Researcher: How does a small protein grip a site lined with β-strand edges, where backbone groups need hydrogen-bond partners and oily side chains need cover? The target is an Escherichia coli fimbrial protein: MMKKRFLLSLVAMSLFSGAASAAQNGQINFLGAVSNTTCDIAPSVNGSANNQVDLGITAPNGTGLAVPFSLKATNVQGCTGLTGKTAHVTWQGNLNNVGIENVGGSATDAYVSLKTVNGLSSAVQRVTSTNPSVDFNTDVLKNDGMKFTAQLAAKATEGDFVASTSYAVVYN

The starting binder is a 74-residue minibinder: SSSRPLYERDFDLRFRNPRTGRERSFRFRQRFRDPASADRQARQLARLLRRNPDGNAGVLQLSGNAEFPPETAR

Predicted starting complex, target first:
């Protein structure tokens, strides 16, 4: 069972890597080793720490405004040891071949187009299930962080869009 | 909003710096259309963070609406 695919060990009897806990609605617990870096990252919207992106209202078959957000250092001092390195951001959860899919809303087949702004690539990179990872120079963490836009793309069906997706940021 | 079944998963990612004993926790809840999607994400996160113990993880929540324009009020 505990082959090299695991990975992060978790505290106590909850040490089941990557498995949902049946006793707690699929709770998943990890315990891992931490390096000396203290560069903590959090989403920022409208200049404040916030993981809620309001996409606004979009006409059916229309495309909404591109809503900016960033993954920012919560304490820039913890990130100075990463100067000139690469931050690798991998998005996962509720992705399809065009972006973030609608999970909890009634706007059938609506999706969010998730794109980079200040990535390492000079071209805008679109995050999808087949291109889930994007790279940044960690120097951006000294300022506005790793910038993205989220843009609702609606289809014919009226309704709401409700979704979530997770990010993981690693450095080298 | 939607009455379709949703699967909720709680992620509790804990990391301890072995030199300083500092612990970092990332806790978030995420909804999925099916349990296989949640399991795939759990395996993917576990693999990535195992290889990168100084990594970070979290969740982004998104909401919006698709509404017809009010032209039907003509």
């Amino acid at each position: 069972m505990m082959k090299k695919r695991f990975l992060l060990s978790l505290v106590a009897m909850s040490l089941f890597s990557g498995a949902a806990s049946a006793a707690q609605n699929g709770q998943i617990n990890f315990l891992g080793a931490v390096s000396n870096t203290t560069c903590d990252i959090a989403p920022s919207v409208n200049g404040s720490a916030n993981n809620q992106v309001d996409l606004g209202i979009t006409a059916p078959n229309g495309t909404g405004l591109a809503v900016p957000f960033s993954l920012k250092a919560t304490n820039v001092q913890g990130c100075t040891g990463l100067t000139g390195k690469t931050a690798h951001v991998t998005w996962q959860g509720n992705l399809n071949n065009v972006g973030i899919e609608n999970v909890g809303g009634s706007a059938t087949d609506a999706y969010v187009s998730l794109k980079t702004v200040n990535g390492l690539s000079s071209a805008v990179q679109r995050v999808t299930s087949t291109n889930p990872s994007v790279d940044f120079n960690t120097d951006v963490l000294k300022n506005d962080g790793m910038k993205f836009t989220a843009q609702l793309a609606a289809k014919a069906t009226e309704g709401d869009f409700v979704a979530s997706t997770s990010y993981a940021v690693v450095y080298n | 909003s939607s009455s379709r079944p949703l699967y909720e998963r709680d992620f509790d990612l804990r990391f301890r710096n072995p030199r300083t004993g500092r612990e970092r926790s990332f806790r978030f809840r995420q909804r999925f259309r099916d349990p296989a999607s949640a399991d795939r994400q759990a395996r993917q996160l576990a693999r990535l963070l195992r290889r990168n113990p100084d990594g970070n993880a979290g969740v982004l929540q998104l909401s919006g609406n698709a509404e017809f324009p009010p032209e039907t009020a003509r």

Modeller: Its third strand pairs with target strands on both sides and points leucines into the hydrophobic groove between them, while a helix rests alongside. All structures and binding effects here are predicted, not measured.

Researcher: Does changing binder Leu48 to Ile make it bind more or less avidly?

Modeller: More avidly, by prediction, so this becomes the current lead. On the helix, Leu48 touches target Val170, whereas Ile packs against Thr90 and Ala168. Branching nearer the backbone probably suits that patch of sheet.

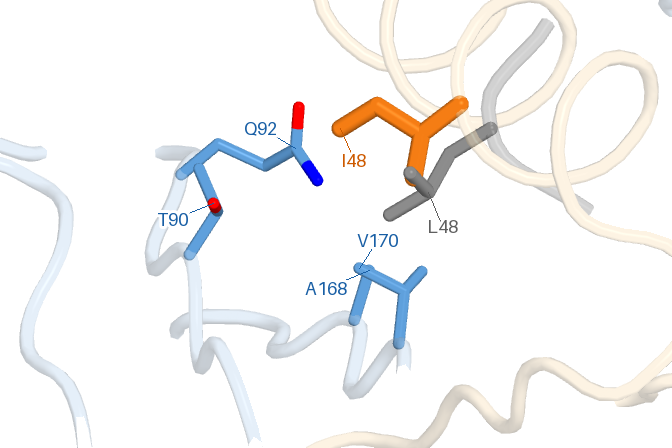
Leu48 to Ile beside Thr90, Ala168 and Val170, with the old side chain gray, the new one orange and target residues blue. These views use one predicted model apiece and draw its polar contacts as dashes; the text follows the consensus of the predictions, so the two can differ.

Researcher: What do Arg33 to Tyr and Leu60 to Asn do to affinity?

Modeller: They sharply reduce predicted affinity, and no reliable binding pose emerges. Loop residue Arg33 forms a salt bridge with target Glu101, and third-strand Leu60 nestles against target Val53, Phe69 and Trp91. Burying a polar amide there is probably costly, though either substitution could contribute.

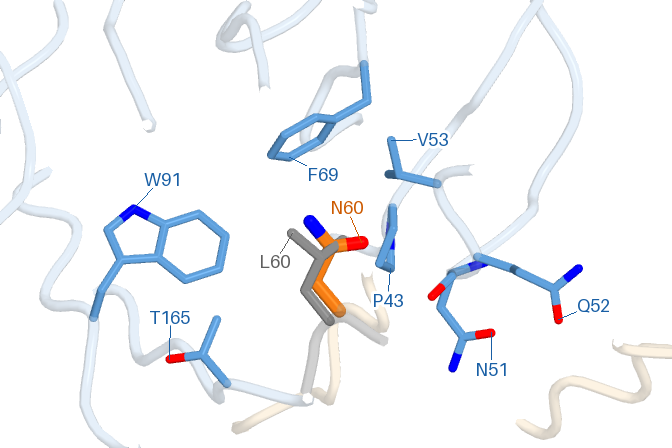
Leu60 to Asn near target Val53, Phe69 and Trp91.

Researcher: Would Ser1 to Thr with Arg50 to Thr compromise the hold?

Modeller: Yes, the modelled hold weakens. Terminal Thr1 only grazes target Ser106, and helix position 50 has no lasting contact either way. The binder shifts and Ile48 leaves target Thr90, for no obvious reason.

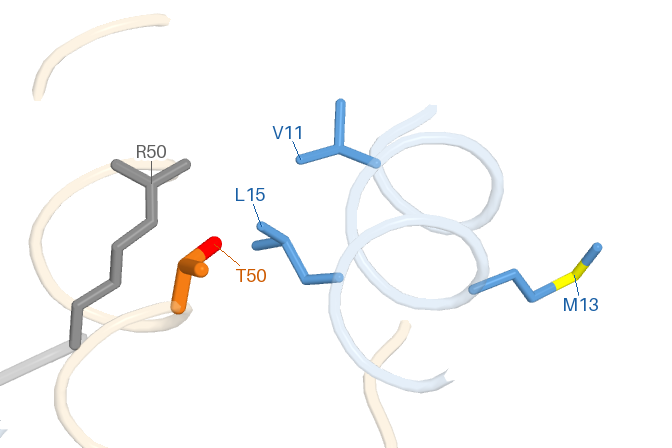
Arg50 to Thr with target Val11, Met13 and Leu15.

Researcher: How do Arg9 to Phe and Gln41 to Phe compare with the current lead?

Modeller: They are predicted to underperform it. First-strand Phe9 merely brushes target Gln24. On the helix, Phe41 still touches target Gln92 but cannot keep glutamine's hydrogen bond to Ser166, and neighbouring helix contacts disappear. That polar patch may favor an amide.

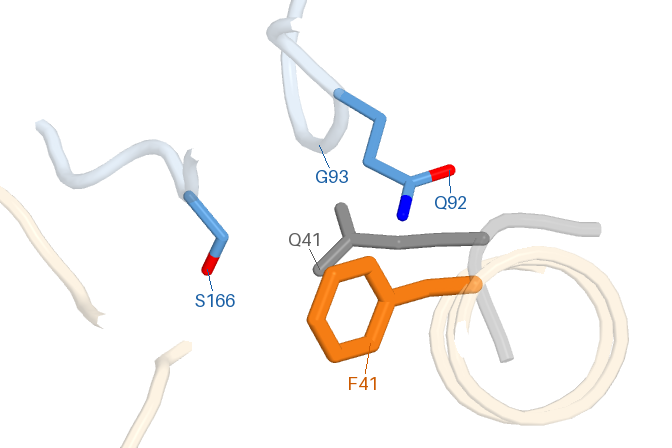
Gln41 to Phe beside target Gln92 and Ser166.

Researcher: Does Leu62 to Val outperform the current lead?

Modeller: No, its computed binding is weaker. In the groove, the shorter side chain gives up target Val53 and Ile100, keeps Leu55 and Val112, and gains Phe161 as the binder shifts. It may underfill the pocket in this setting.

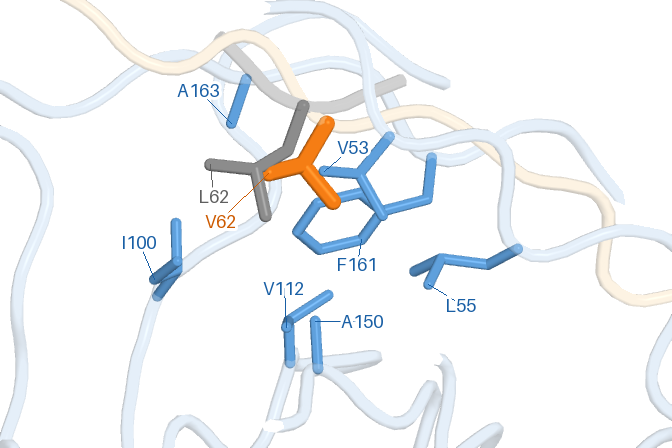
Leu62 to Val among target Val53, Leu55, Ile100 and Phe161.

Researcher: Do Phe26 to Tyr and Gly58 to Pro hurt binding?

Modeller: Yes, severely in the prediction, which finds no dependable complex. Second-strand Phe26 has no stable target contact, but third-strand Gly58 pairs with the backbone of target Tyr167. Proline lacks an amide hydrogen and distorts strands, making it the likelier cause.

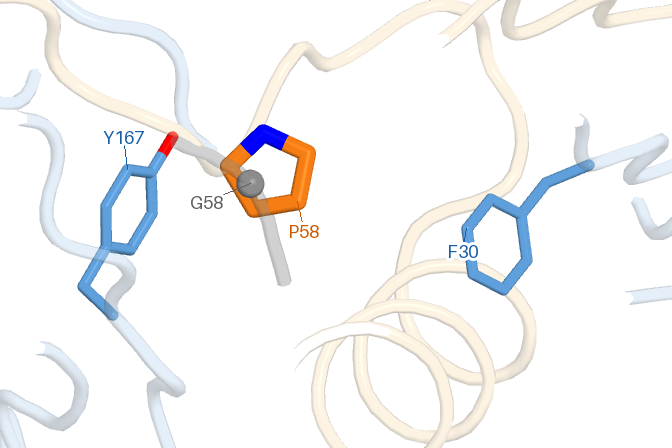
Gly58 to Pro near target Phe30 and Tyr167.

Researcher: With Pro5 to Lys and Arg50 to Val, is binding more or less avid?

Modeller: It is expected to be less avid. Neither the loop nor the helix position holds the target, before or after. Binder Arg33 loses its salt bridge to target Glu101, but the contacts don't show why.

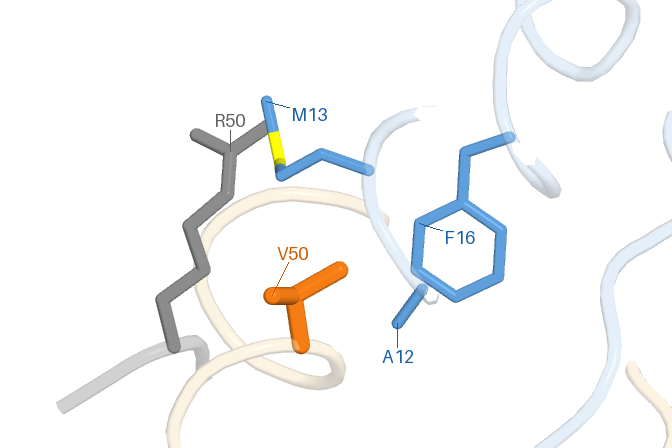
Arg50 to Val with target Ala12, Met13 and Phe16.

Researcher: What does Asn65 to Arg do to affinity?

Modeller: Predicted affinity stays about the same, and the current lead stands. This third-strand position keeps its backbone bonds to target Gly56 and Thr58 and adds a salt bridge to Asp160. Binder Glu67 loses its packing on target Ile57, perhaps offsetting that gain.

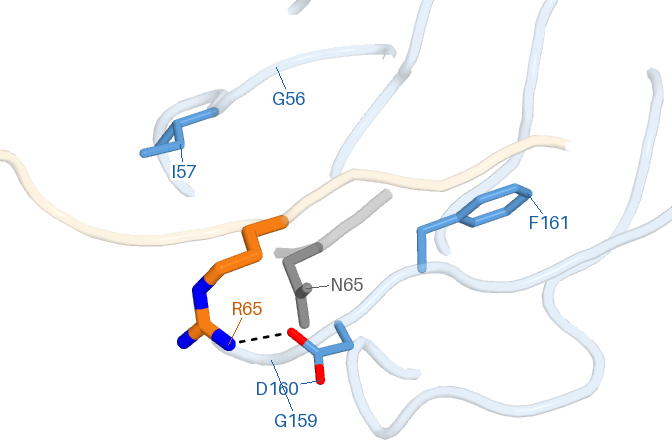
Asn65 to Arg beside target Gly56 and Asp160.

Researcher: Would Pro5 to Asp, Phe26 to Ser and Ala57 to Leu loosen the hold?

Modeller: Yes, the modelled hold is far weaker. Positions 5 and 26 remain off the target. Third-strand Leu57 presses on target Ala168, which alanine only skims, while binder Gln30 and Leu45 lose packing. Crowding or a destabilized binder fold could be responsible.

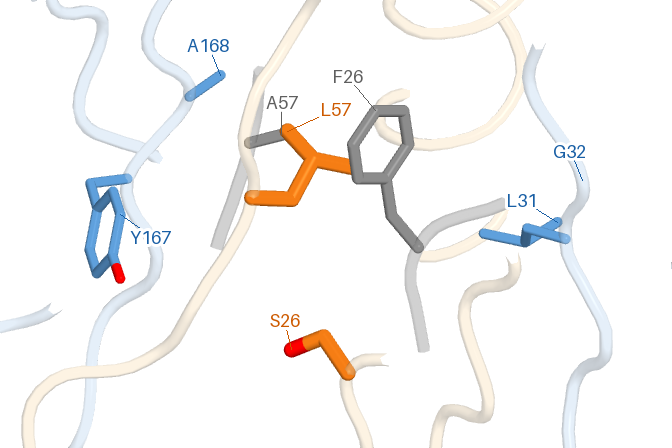
Ala57 to Leu and Phe26 to Ser, with target Tyr167 and Ala168.

Researcher: How do Phe26 to Asn, Ala42 to Leu and Leu62 to Trp fare?

Modeller: Together they fall short of the current lead in predicted binding. Asn26 makes no steady contact, while helix residue Leu42 reaches target Asn29 and Leu31. Trp62 adds target Phe69 and Ala150 and a hydrogen bond to Thr165, but binder Leu60 loses target Val53. Extra contacts need not mean a better fit.

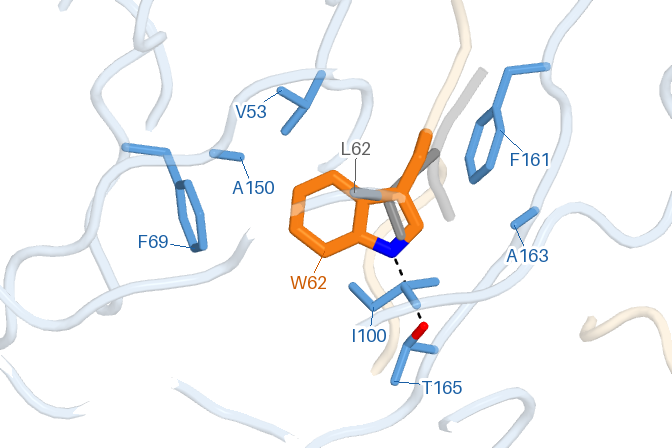
Leu62 to Trp among target Phe69, Ala150 and Thr165.

Researcher: Is Gly64 to Phe an improvement?

Modeller: No, computed binding is much weaker. Gly64 pairs with the backbone of target Phe161, whereas phenylalanine packs against that residue and loses the pairing. The binder shifts and its Val59 loses a backbone bond to target Asn51. The ring probably pries the strands apart.

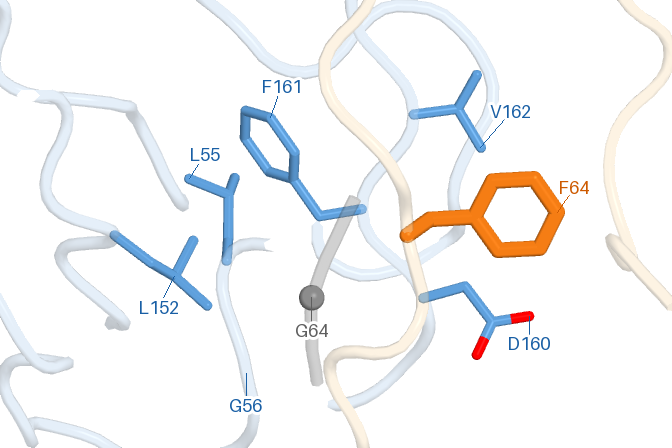
Gly64 to Phe near target Leu55, Leu152 and Phe161.

Researcher: Do Phe26 to Leu, Phe32 to Met and Arg50 to Ser hurt?

Modeller: Yes, greatly, according to the prediction. In a shifted pose, Leu26 meets target Gly104, second-strand Met32 loses phenylalanine's light touch on target Gly93, Asn94 and Val103, and Ser50 stays unengaged. The two rings may support the binder's own fold, but no substitution is isolated.

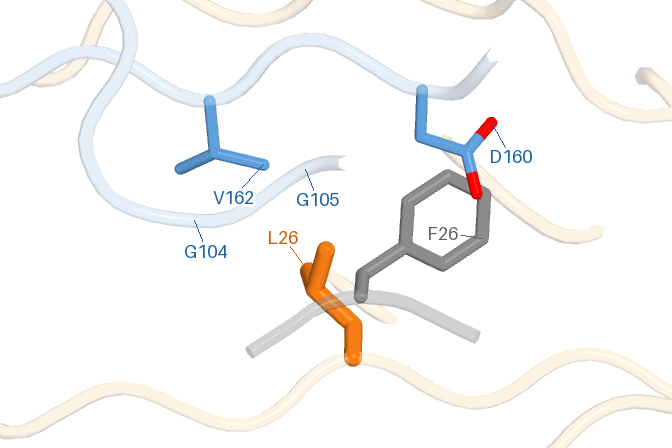
Phe26 to Leu near target Gly104, with the old binder overlaid on the new pose.

Researcher: Does Phe68 to Trp bind more or less avidly?

Modeller: About equally in the model, so it isn't kept. Both rings, just beyond the third strand, rest on target Pro60 and Glu158. Tryptophan also reaches Ala59, but extra bulk seems to offer little here.

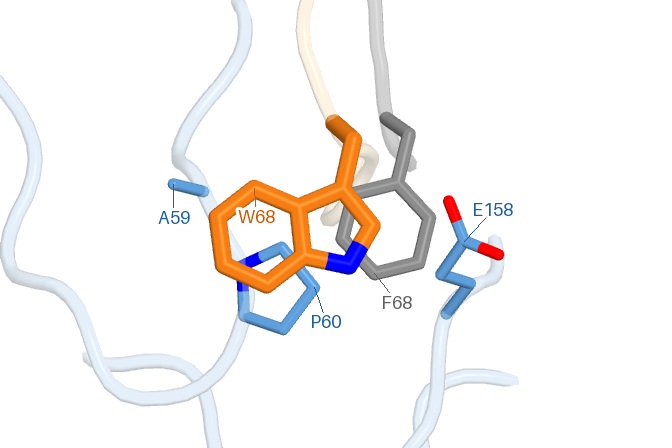
Phe68 to Trp beside target Ala59, Pro60 and Glu158.

Researcher: What do Arg16 to Trp and Gln30 to Leu do to affinity?

Modeller: Predicted affinity drops steeply. First-strand Trp16 scarcely reaches target Gly32 and Ala33. Second-strand Leu30 keeps glutamine's packing on target Ser164 and Thr165 but cannot hydrogen-bond to the Ser164 backbone. Leaving that strand edge unsatisfied plausibly contributes.

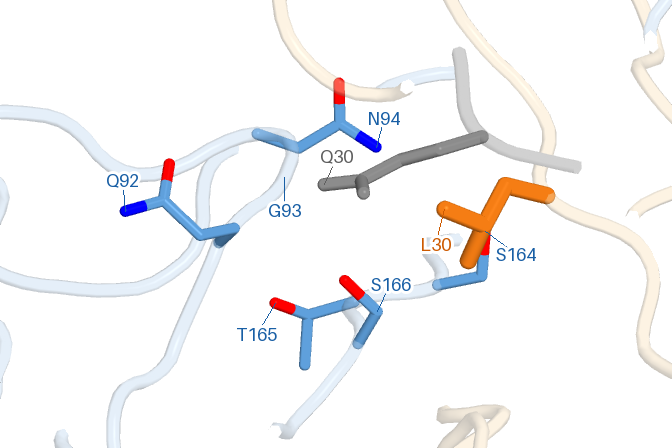
Gln30 to Leu beside target Ser164 and Thr165.

Researcher: Would Arg9 to Gln compromise the hold?

Modeller: Yes, it is expected to weaken. Neither side chain steadily touches the target, yet the binder shifts and loses packing on target Gln92, Ser164 and Ser166. The effect appears indirect.

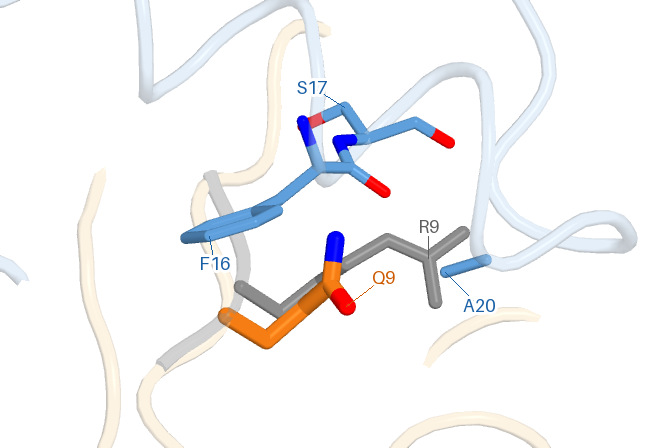
Arg9 to Gln with target Phe16, Ser17 and Ala20, the old binder overlaid on the new pose.

Researcher: How do Phe26 to Tyr and Leu62 to Phe compare with the current lead?

Modeller: They roughly match it in predicted binding and aren't adopted. Tyr26 stays off the target. Phe62 keeps leucine's partners and adds target Phe69 and Ala150, while binder Leu60 loses target Val53. The pocket apparently accepts a ring, and tolerance of Tyr26 here further implicates Pro58 earlier.

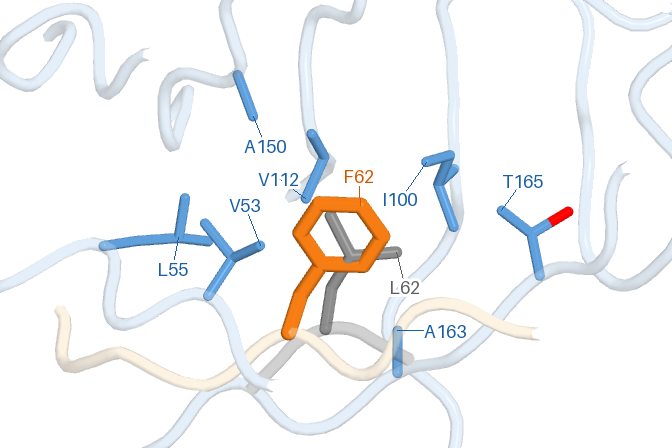
Leu62 to Phe among target Val53, Ile100 and Ala150.

Researcher: Do Ser37 to Asp and Asn52 to His outperform the current lead?

Modeller: Yes, predicted binding improves, and both carry forward. On the helix, Asp37 hydrogen-bonds to the backbone of target Asn94, where serine has no lasting contact. Loop residue His52 packs on target Val170, as asparagine does. Binder Arg33 also gains target Val103, so credit is hard to assign.

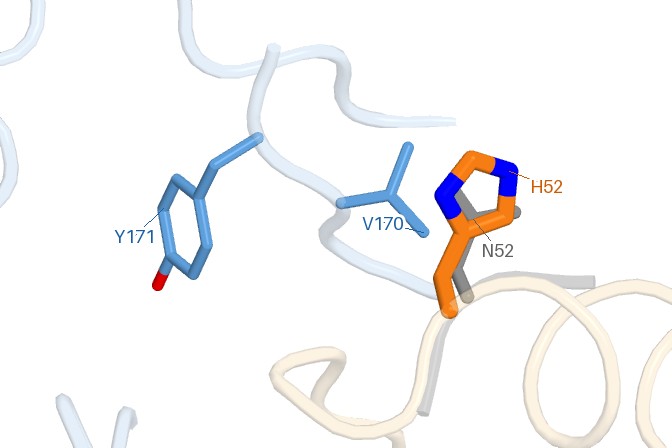
Asn52 to His beside target Val170 and Tyr171.

Researcher: Do Asp54 to Glu, Leu62 to Val and Phe68 to Leu hurt binding?

Modeller: No, they help in the prediction, and all are kept. Aspartate at loop position 54 only grazes the target, while the longer glutamate hydrogen-bonds to target Thr38. Val62 now packs on target Ile100, Phe161 and Ala163, and Leu68 retains target Pro60. Since Val62 alone is unfavorable in the earlier design, its companions or the changed background may compensate.

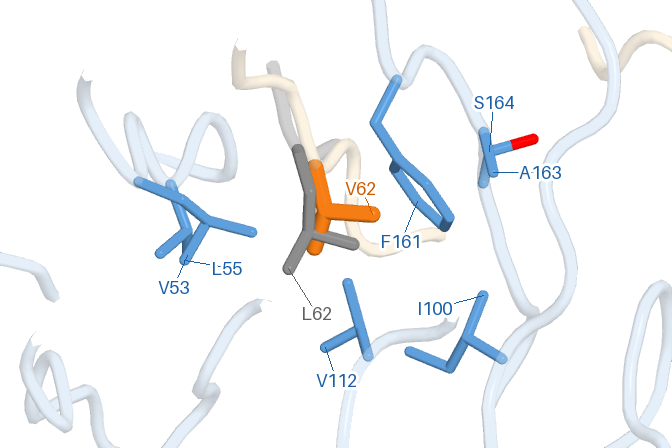
Leu62 to Val among target Ile100, Phe161 and Ala163.

Researcher: Which design is best overall?

Modeller: That last one, predicted to bind far better than the start. It carries Asp37, Ile48, His52, Glu54, Val62 and Leu68: SSSRPLYERDFDLRFRNPRTGRERSFRFRQRFRDPADADRQARQLARILRRHPEGNAGVLQVSGNAELPPETAR

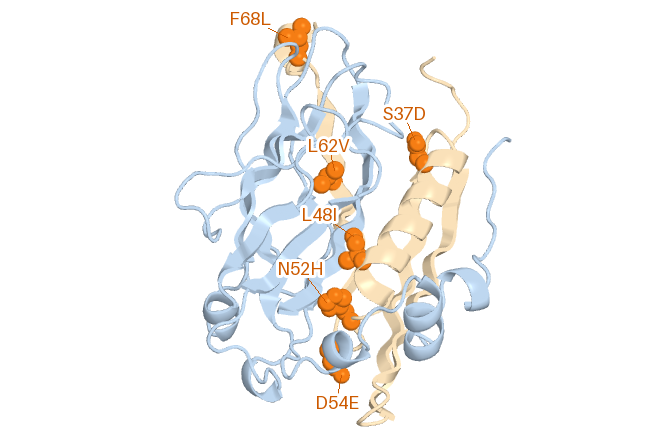
The final complex, target pale blue and binder pale orange, with changed side chains as orange spheres.

Researcher: What does this target want from a binder?

Modeller: The predictions favor unbroken backbone pairing along binder residues 56 to 66, with glycine at 58 and 64 and hydrophobic side chains at 60 and 62. The best size at 62 seems to depend on context. They also favor Ile48 against the target's sheet, polar Gln30 and Gln41, and a hydrophobic residue at 68.

Asp37, His52 and Glu54 are supported only in combination, and Asp37 ends up near the like charge of target Glu101. The predictions argue against bulk at 64 and, less directly, proline at 58 or a polar residue at 60. Positions without steady contacts also deserve caution, since changing Arg9 alone weakens modelled binding.